Minibinder variants against a Clostridiaceae PTS system IIB component

Target, an L-Asc family PTS system IIB component: MSEKLKVLAVCGFGIGTSLMLKMNIETVLKNNSIEAEVENIDITSAVAMHCDMIFTSSEFYDELKDKVSVPLIRINNFLSNKEIEEKAMPIIKEILFD

Starting minibinder, 93 residues: SLSDEEILRKRLEIGREVMEFYGFALKKGLFTKEAVREIAKSTLRQLRKYGFSKSMLKKIEDLKDEVVSKEKLDREIIKDFFYRMYDIIMYSN

Predicted starting complex, target first:
Amino acid sequence: MSEKLKVLAVCGFGIGTSLMLKMNIETVLKNNSIEAEVENIDITSAVAMHCDMIFTSSEFYDELKDKVSVPLIRINNFLSNKEIEEKAMPIIKEILFD
Amino acid sequence: SLSDEEILRKRLEIGREVMEFYGFALKKGLFTKEAVREIAKSTLRQLRKYGFSKSMLKKIEDLKDEVVSKEKLDREIIKDFFYRMYDIIMYSN
């Protein structure tokens, strides 16, 4: 029985770009058989929300890293499922190992 | 409240982002009800944030409901949805 991973995607570019990141994360996690709830959200809301991990852009990484205690993954190319997978899966394995 | 110039600038920004997502959907073959629901939801959130009219919001909600009510979505339905959504954002009051 897998539990749903709660994932936030924080991006400052715009609604289209943020949704692209969200949907690419969903694709990578589904392809790896990880059940997850992924939501794109603004940085202020992300600090206040309960979640298991956060994906963010380089612009927000430094601001978030001192404000959140969950794993924080910086993604440089939101269209790269390879980058998302390579950075996310080691972290997810650590989360699920607990 | 926003000036007329600021309102126009925000319409252009939101419309551009919607059409960029349309390009992404074409590239990924995302002709799904989920894609329609998600872009409508994200767009409505932004429009509410900047205080756009209830009439515009309702037109987008009605368009989303019309499209997701169809039995199956395809490339042409998705194209029509995005162009109509763009038109609402740019020309509705």

The site centred on a target loop and helix running from G12 to E26, with hydrophobic F13, I15, L19, M20 and M23 and charged K22 and E26. Target residues E39 to S45 and L79 completed it. All structures and outcomes here were computed, not measured. Mutations are always in the binder, and each trial was made on the baseline, the best design up to that point.

1. F21→Y added a hydroxyl to a ring in binder helix 1. The starting design had no reliable pose, so F21 had no assignable contacts. Predicted affinity was compromised. The variant could not be placed reliably either, which left the result unexplained, and F21 stayed.

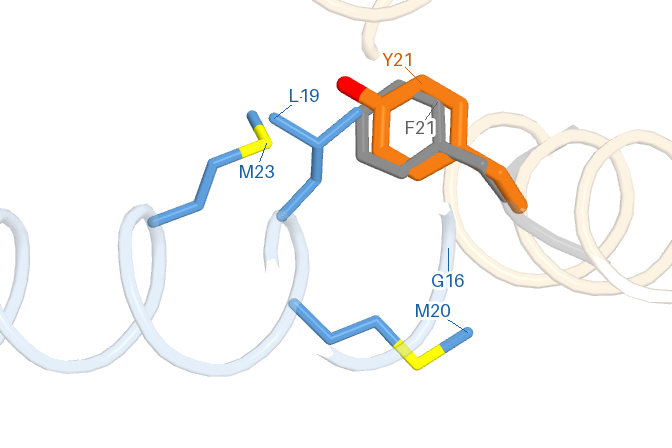
F21→Y near target G16, L19, M20 and M23, with the old side chain gray, the new one orange and target residues blue. These views use one predicted model apiece and draw its polar contacts as dashes; the text follows the consensus of the predictions, so the two can differ.

2. F24→Y + E34→R added a hydroxyl in helix 1 and reversed a charge in helix 2, again with no earlier contacts to go on. The pair likely made a tighter binder and became the baseline. In a now well-defined pose, Y24 lay against target M20, M23 and N24 and hydrogen-bonded to N24. R34 formed a salt bridge with target E26, despite the nearby positive charge of target K22. This trial could not divide the credit.

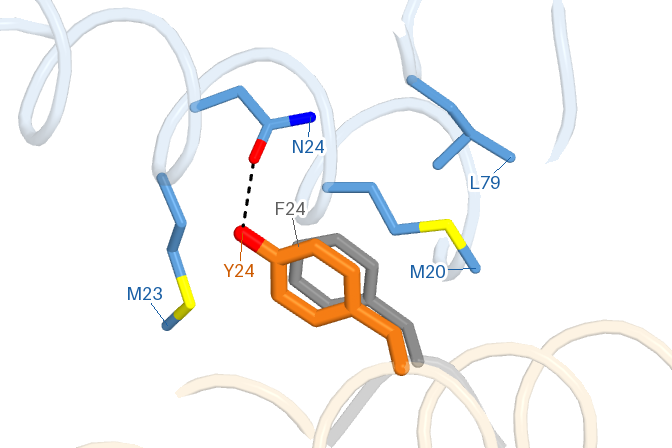
F24→Y with target M20, M23, N24 and L79.

3. K10→I replaced a helix 1 lysine that had no lasting target contact. The substitution enhanced predicted affinity and was carried forward. I10 only grazed target F13, but binder E13 and I14 now rested on that ring, and I14 also reached target I15, while binder E17 left target G14. The benefit may have come from better seating of these neighbours.

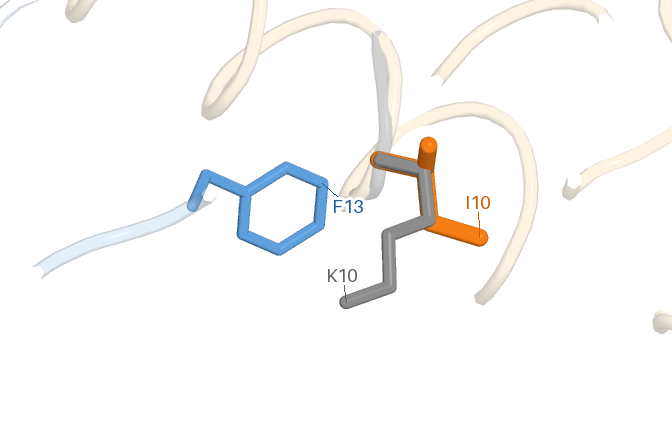
K10→I beside target F13, with the old binder laid onto the new pose.

4. I10→R put a positive charge where isoleucine had brushed target F13. Modelled binding was weaker than the baseline's. R10 found no stable partner, and binder I14 lost target F13, binder E17 lost its bond to the F13 backbone, and binder F21 lost target M20. Together with the lysine result, this suggested that a compact hydrophobe suited the position better than a long cation.

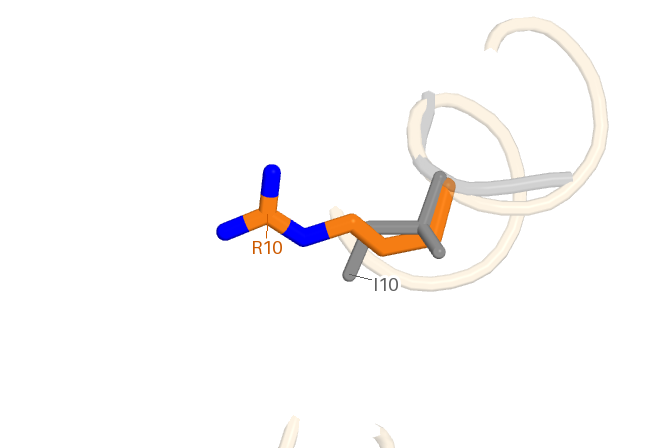
I10→R, with the old binder laid onto the new pose and no target residue close enough to draw.

5. E13→K + R45→H changed both helices. Binder E13 had leaned on target F13, while R45 had paired with target E39, bonded to the target N40 backbone and touched target I41. Predicted affinity was severely compromised. Neither new residue held a target contact, and binder I14 came away from target F13 and I15. A shorter, mostly neutral histidine would be a poor partner for E39, but either mutation could have driven the decline.

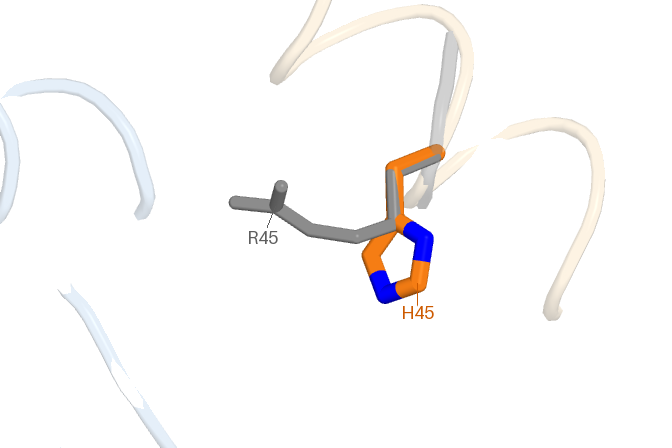
R45→H, with the old binder laid onto the new pose and no target residue in drawing range.

6. E38→R reversed the charge of a helix 2 glutamate that lay across target L19 and M23 and formed a salt bridge with target K22. It likely made a far looser binder, and no dependable pose remained. Repulsion from K22 or the added bulk may have been responsible.

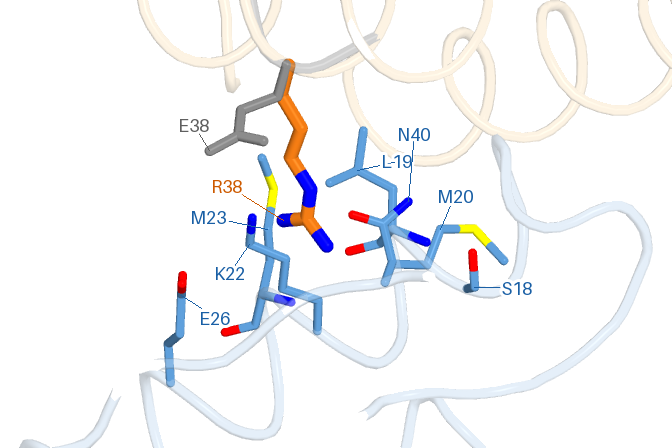
E38→R laid onto the earlier pose, near target L19, K22, M23 and E26.

7. Y24→F + K41→G removed the hydroxyl bonded to target N24 and the helix 2 lysine paired with target E39. The substitutions reduced predicted affinity. F24 still sat among target M20, M23, N24 and L79, but the hydrogen bond and salt bridge were gone, and binder E13 and I14 slipped off target F13. Glycine can also destabilize a helix, so the cause could not be narrowed to either mutation.

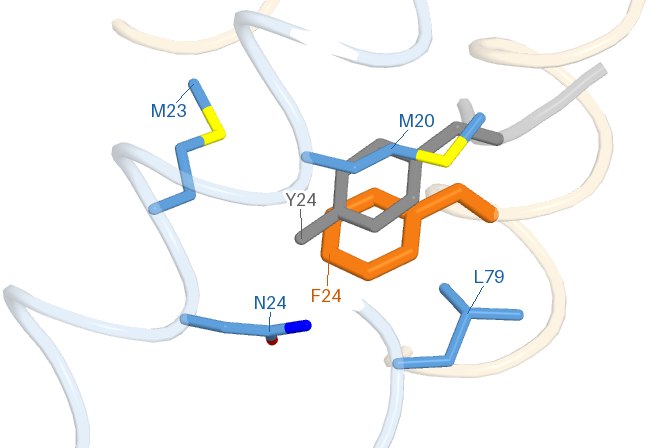
Y24→F with target M20, M23, N24 and L79.

8. R45→K kept the charge of the arginine that engaged target E39, N40 and I41. This variant's computed binding was weaker than the baseline's. K45 merely skimmed I41, and binder K41 also lost its salt bridge to target E39. Charge alone seemed insufficient without arginine's reach and its broad, hydrogen-bonding guanidinium group.

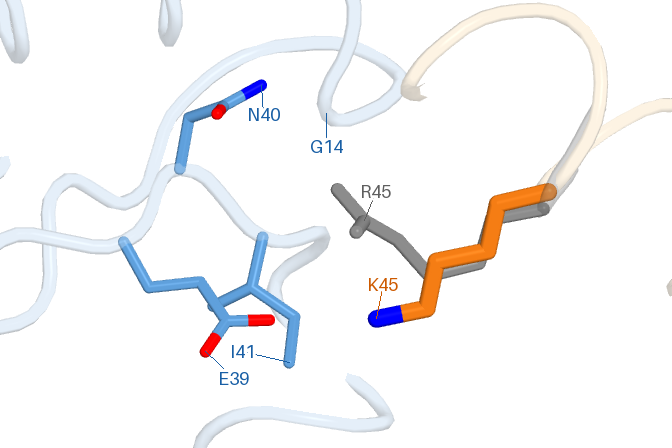
R45→K with target G14, E39, N40 and I41.

9. R34→E restored the starting glutamate where arginine had paired with target E26, close to target K22. Predicted affinity was heavily compromised. E34 now faced the like charge of E26, while binder F21 lost target M20 and binder K41 lost target E39. Because binder Y24 was retained, this trial showed that position 34 mattered in its own right, probably through its charge match with E26.

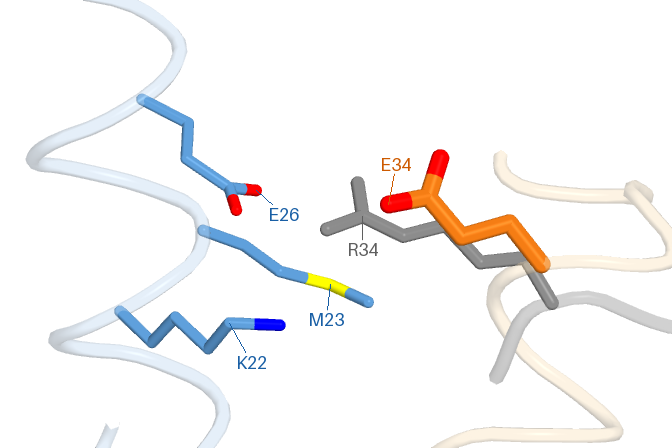
R34→E with target K22, M23 and E26.

10. E17→L + F21→L placed two leucines in helix 1. E17 had hydrogen-bonded to the backbone of target F13, I15, G16 and T17, and F21 had covered target L19, M20 and M23. The result was likely a much looser binder, with no trustworthy pose. Leucine can neither bond to the backbone at the start of the target helix nor match a ring's flat surface, though these effects were not separated.

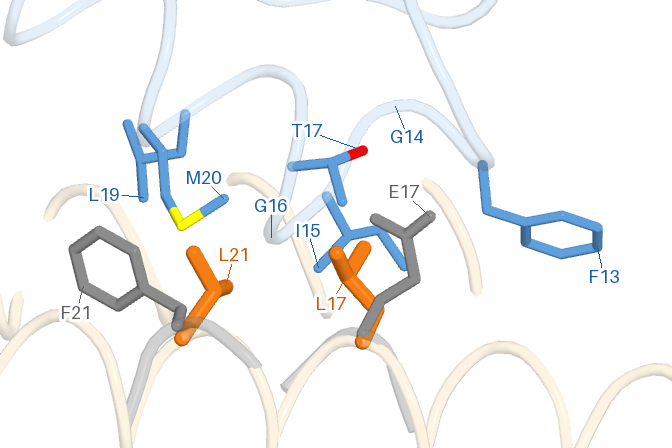
E17→L + F21→L laid onto the earlier pose, near target F13 to T17, L19 and M20.

11. R37→K exchanged cations at a helix 2 position with no persistent target contact. The substitution was about neutral for predicted affinity, and the baseline kept R37. K37 also stayed clear of the target, which probably explained why this swap mattered less here than at position 45.

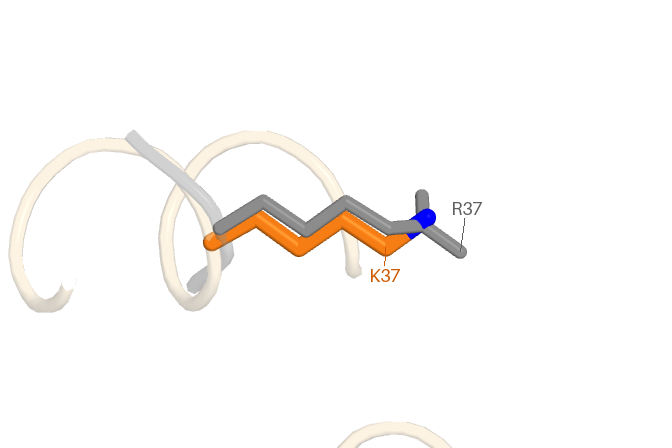
R37→K, with no target residue near enough to draw.

12. E38→D shortened by one methylene the acid that spanned target L19 and M23 and paired with target K22. Modelled binding was far weaker than the baseline's, and the pose became uncertain. With the charge preserved, glutamate's length appeared necessary to reach the lysine while covering the hydrophobic residues.

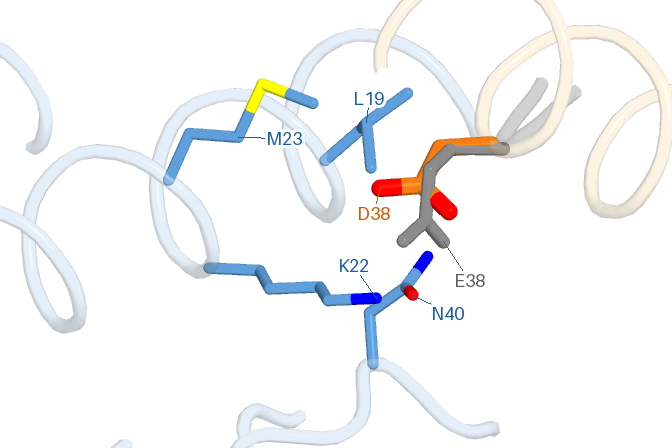
E38→D with target L19, K22, M23 and N40.

13. Q46→R replaced a helix 2 glutamine that bonded to the target F13 backbone and nestled against target I15 and D42. Predicted affinity was sharply compromised, and the variant had no convincing placement. Although acidic D42 was nearby, arginine may have been too large for the space.

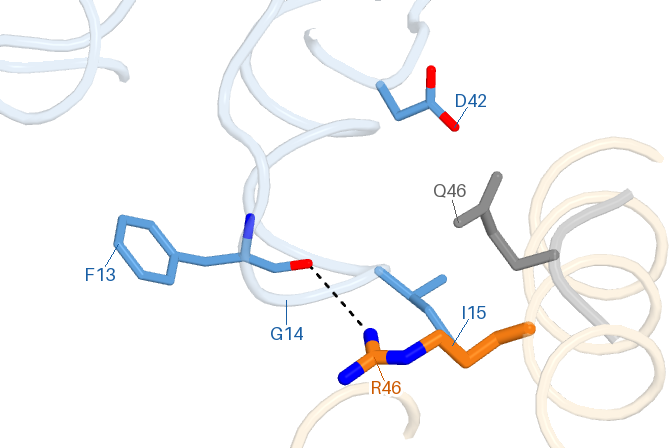
Q46→R with target F13, G14, I15 and D42.

14. S42→L enlarged a small helix 2 residue that touched target I15 and hydrogen-bonded to target N40. It likely made a far looser binder. L42 contacted target I15, L19 and N40, but the hydrogen bond disappeared, binder K41 and R45 lost their salt bridges to target E39, and binder E38 left target M23. The extra bulk probably propped helix 2 away from the target.

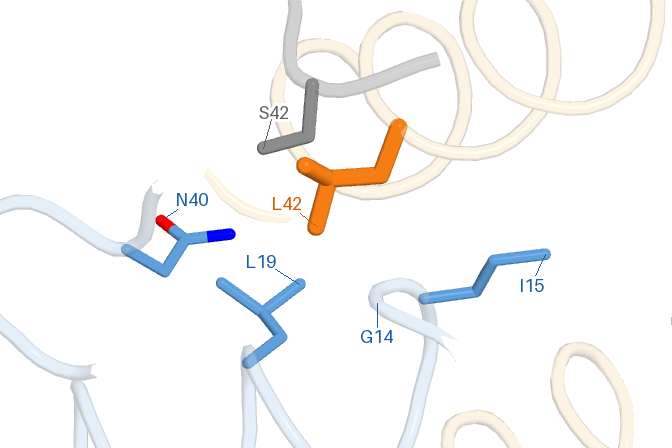
S42→L with target G14, I15, L19 and N40.

15. F21→W expanded the ring seated on target L19, M20 and M23. The substitution greatly reduced predicted affinity and left no reliable pose. As tyrosine had also fared worse in trial 1, the patch seemed to have little room for a ring larger or more polar than phenylalanine's.

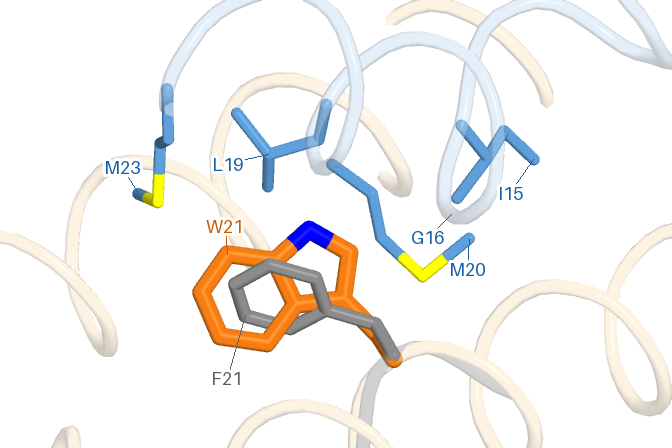
F21→W laid onto the earlier pose, near target I15, G16, L19, M20 and M23.

16. F21→D + T43→L swapped that same ring for an acid and replaced a helix 2 threonine in light contact with target I15. Computed binding was much weaker than the baseline's, with no settled pose. Burying a charge against target L19, M20 and M23 was a plausible cause, but L43 was never tested alone.

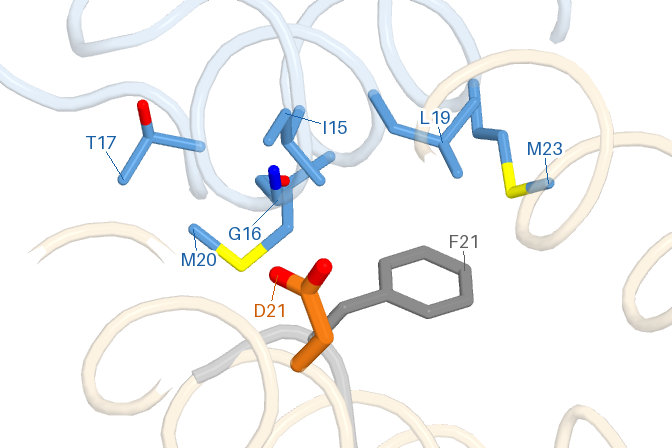
F21→D laid onto the earlier pose, near target I15 to T17, L19, M20 and M23.

17. I14→Y put an aromatic ring in helix 1 where isoleucine had rested on target F13 and I15. Predicted affinity was improved, and the variant became the baseline. Y14 kept the same partners, while binder E20 gained a hydrogen bond to target T17 and binder F21 reached target G16. Binder Y50 left target F13, and binder E17 lost its bond to that residue's backbone. The broader ring may have covered F13 and I15 better and shifted the helix favorably.

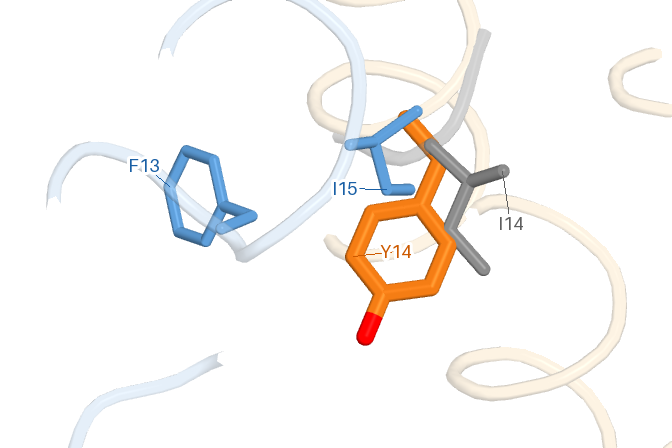
I14→Y with target F13 and I15.

The best design overall carried K10→I + I14→Y + F24→Y + E34→R. It was predicted to bind far better than the start, through a confidently modelled interface.

Final sequence: SLSDEEILRIRLEYGREVMEFYGYALKKGLFTKRAVREIAKSTLRQLRKYGFSKSMLKKIEDLKDEVVSKEKLDREIIKDFFYRMYDIIMYSN

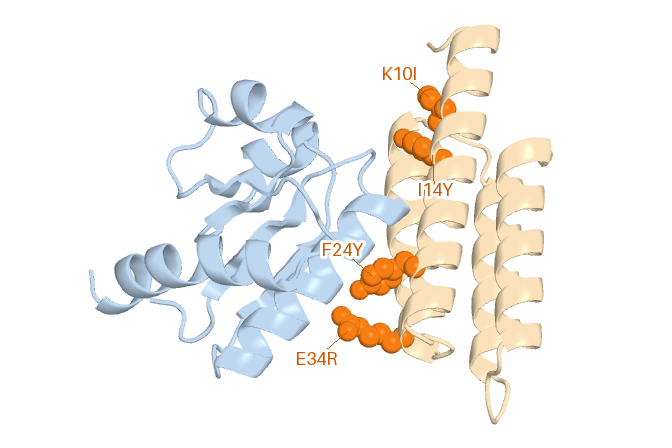
The whole final complex, with the target pale blue, the binder pale orange and side chains that differ from the start as orange spheres.

Along binder helix 1, the predictions favored hydrophobic and aromatic side chains with a few polar anchors. Isoleucine suited position 10, tyrosine at 14 covered target F13 and I15, and phenylalanine at 21 fitted target L19, M20 and M23. Tyrosine at 24 bonded to target N24 and glutamate at 17 to the start of the target helix, although both positions were varied only in paired mutations.

Along helix 2, they favored matched charges of the proper length: arginine at 34 for target E26, glutamate at 38 for target K22, and arginine at 45, alongside lysine at 41, for target E39. Small, polar serine at 42 and glutamine at 46 fitted beside target N40 and D42, respectively. Position 37 accepted either arginine or lysine. The predictions argued against long cations at 10, larger or more polar residues at 21, reversed charges at 34 or 38, and added bulk at 42 or 46. Even the conservative E38→D and R45→K lowered predicted affinity, suggesting that a binder to this target needs the reach of those side chains as well as their charge.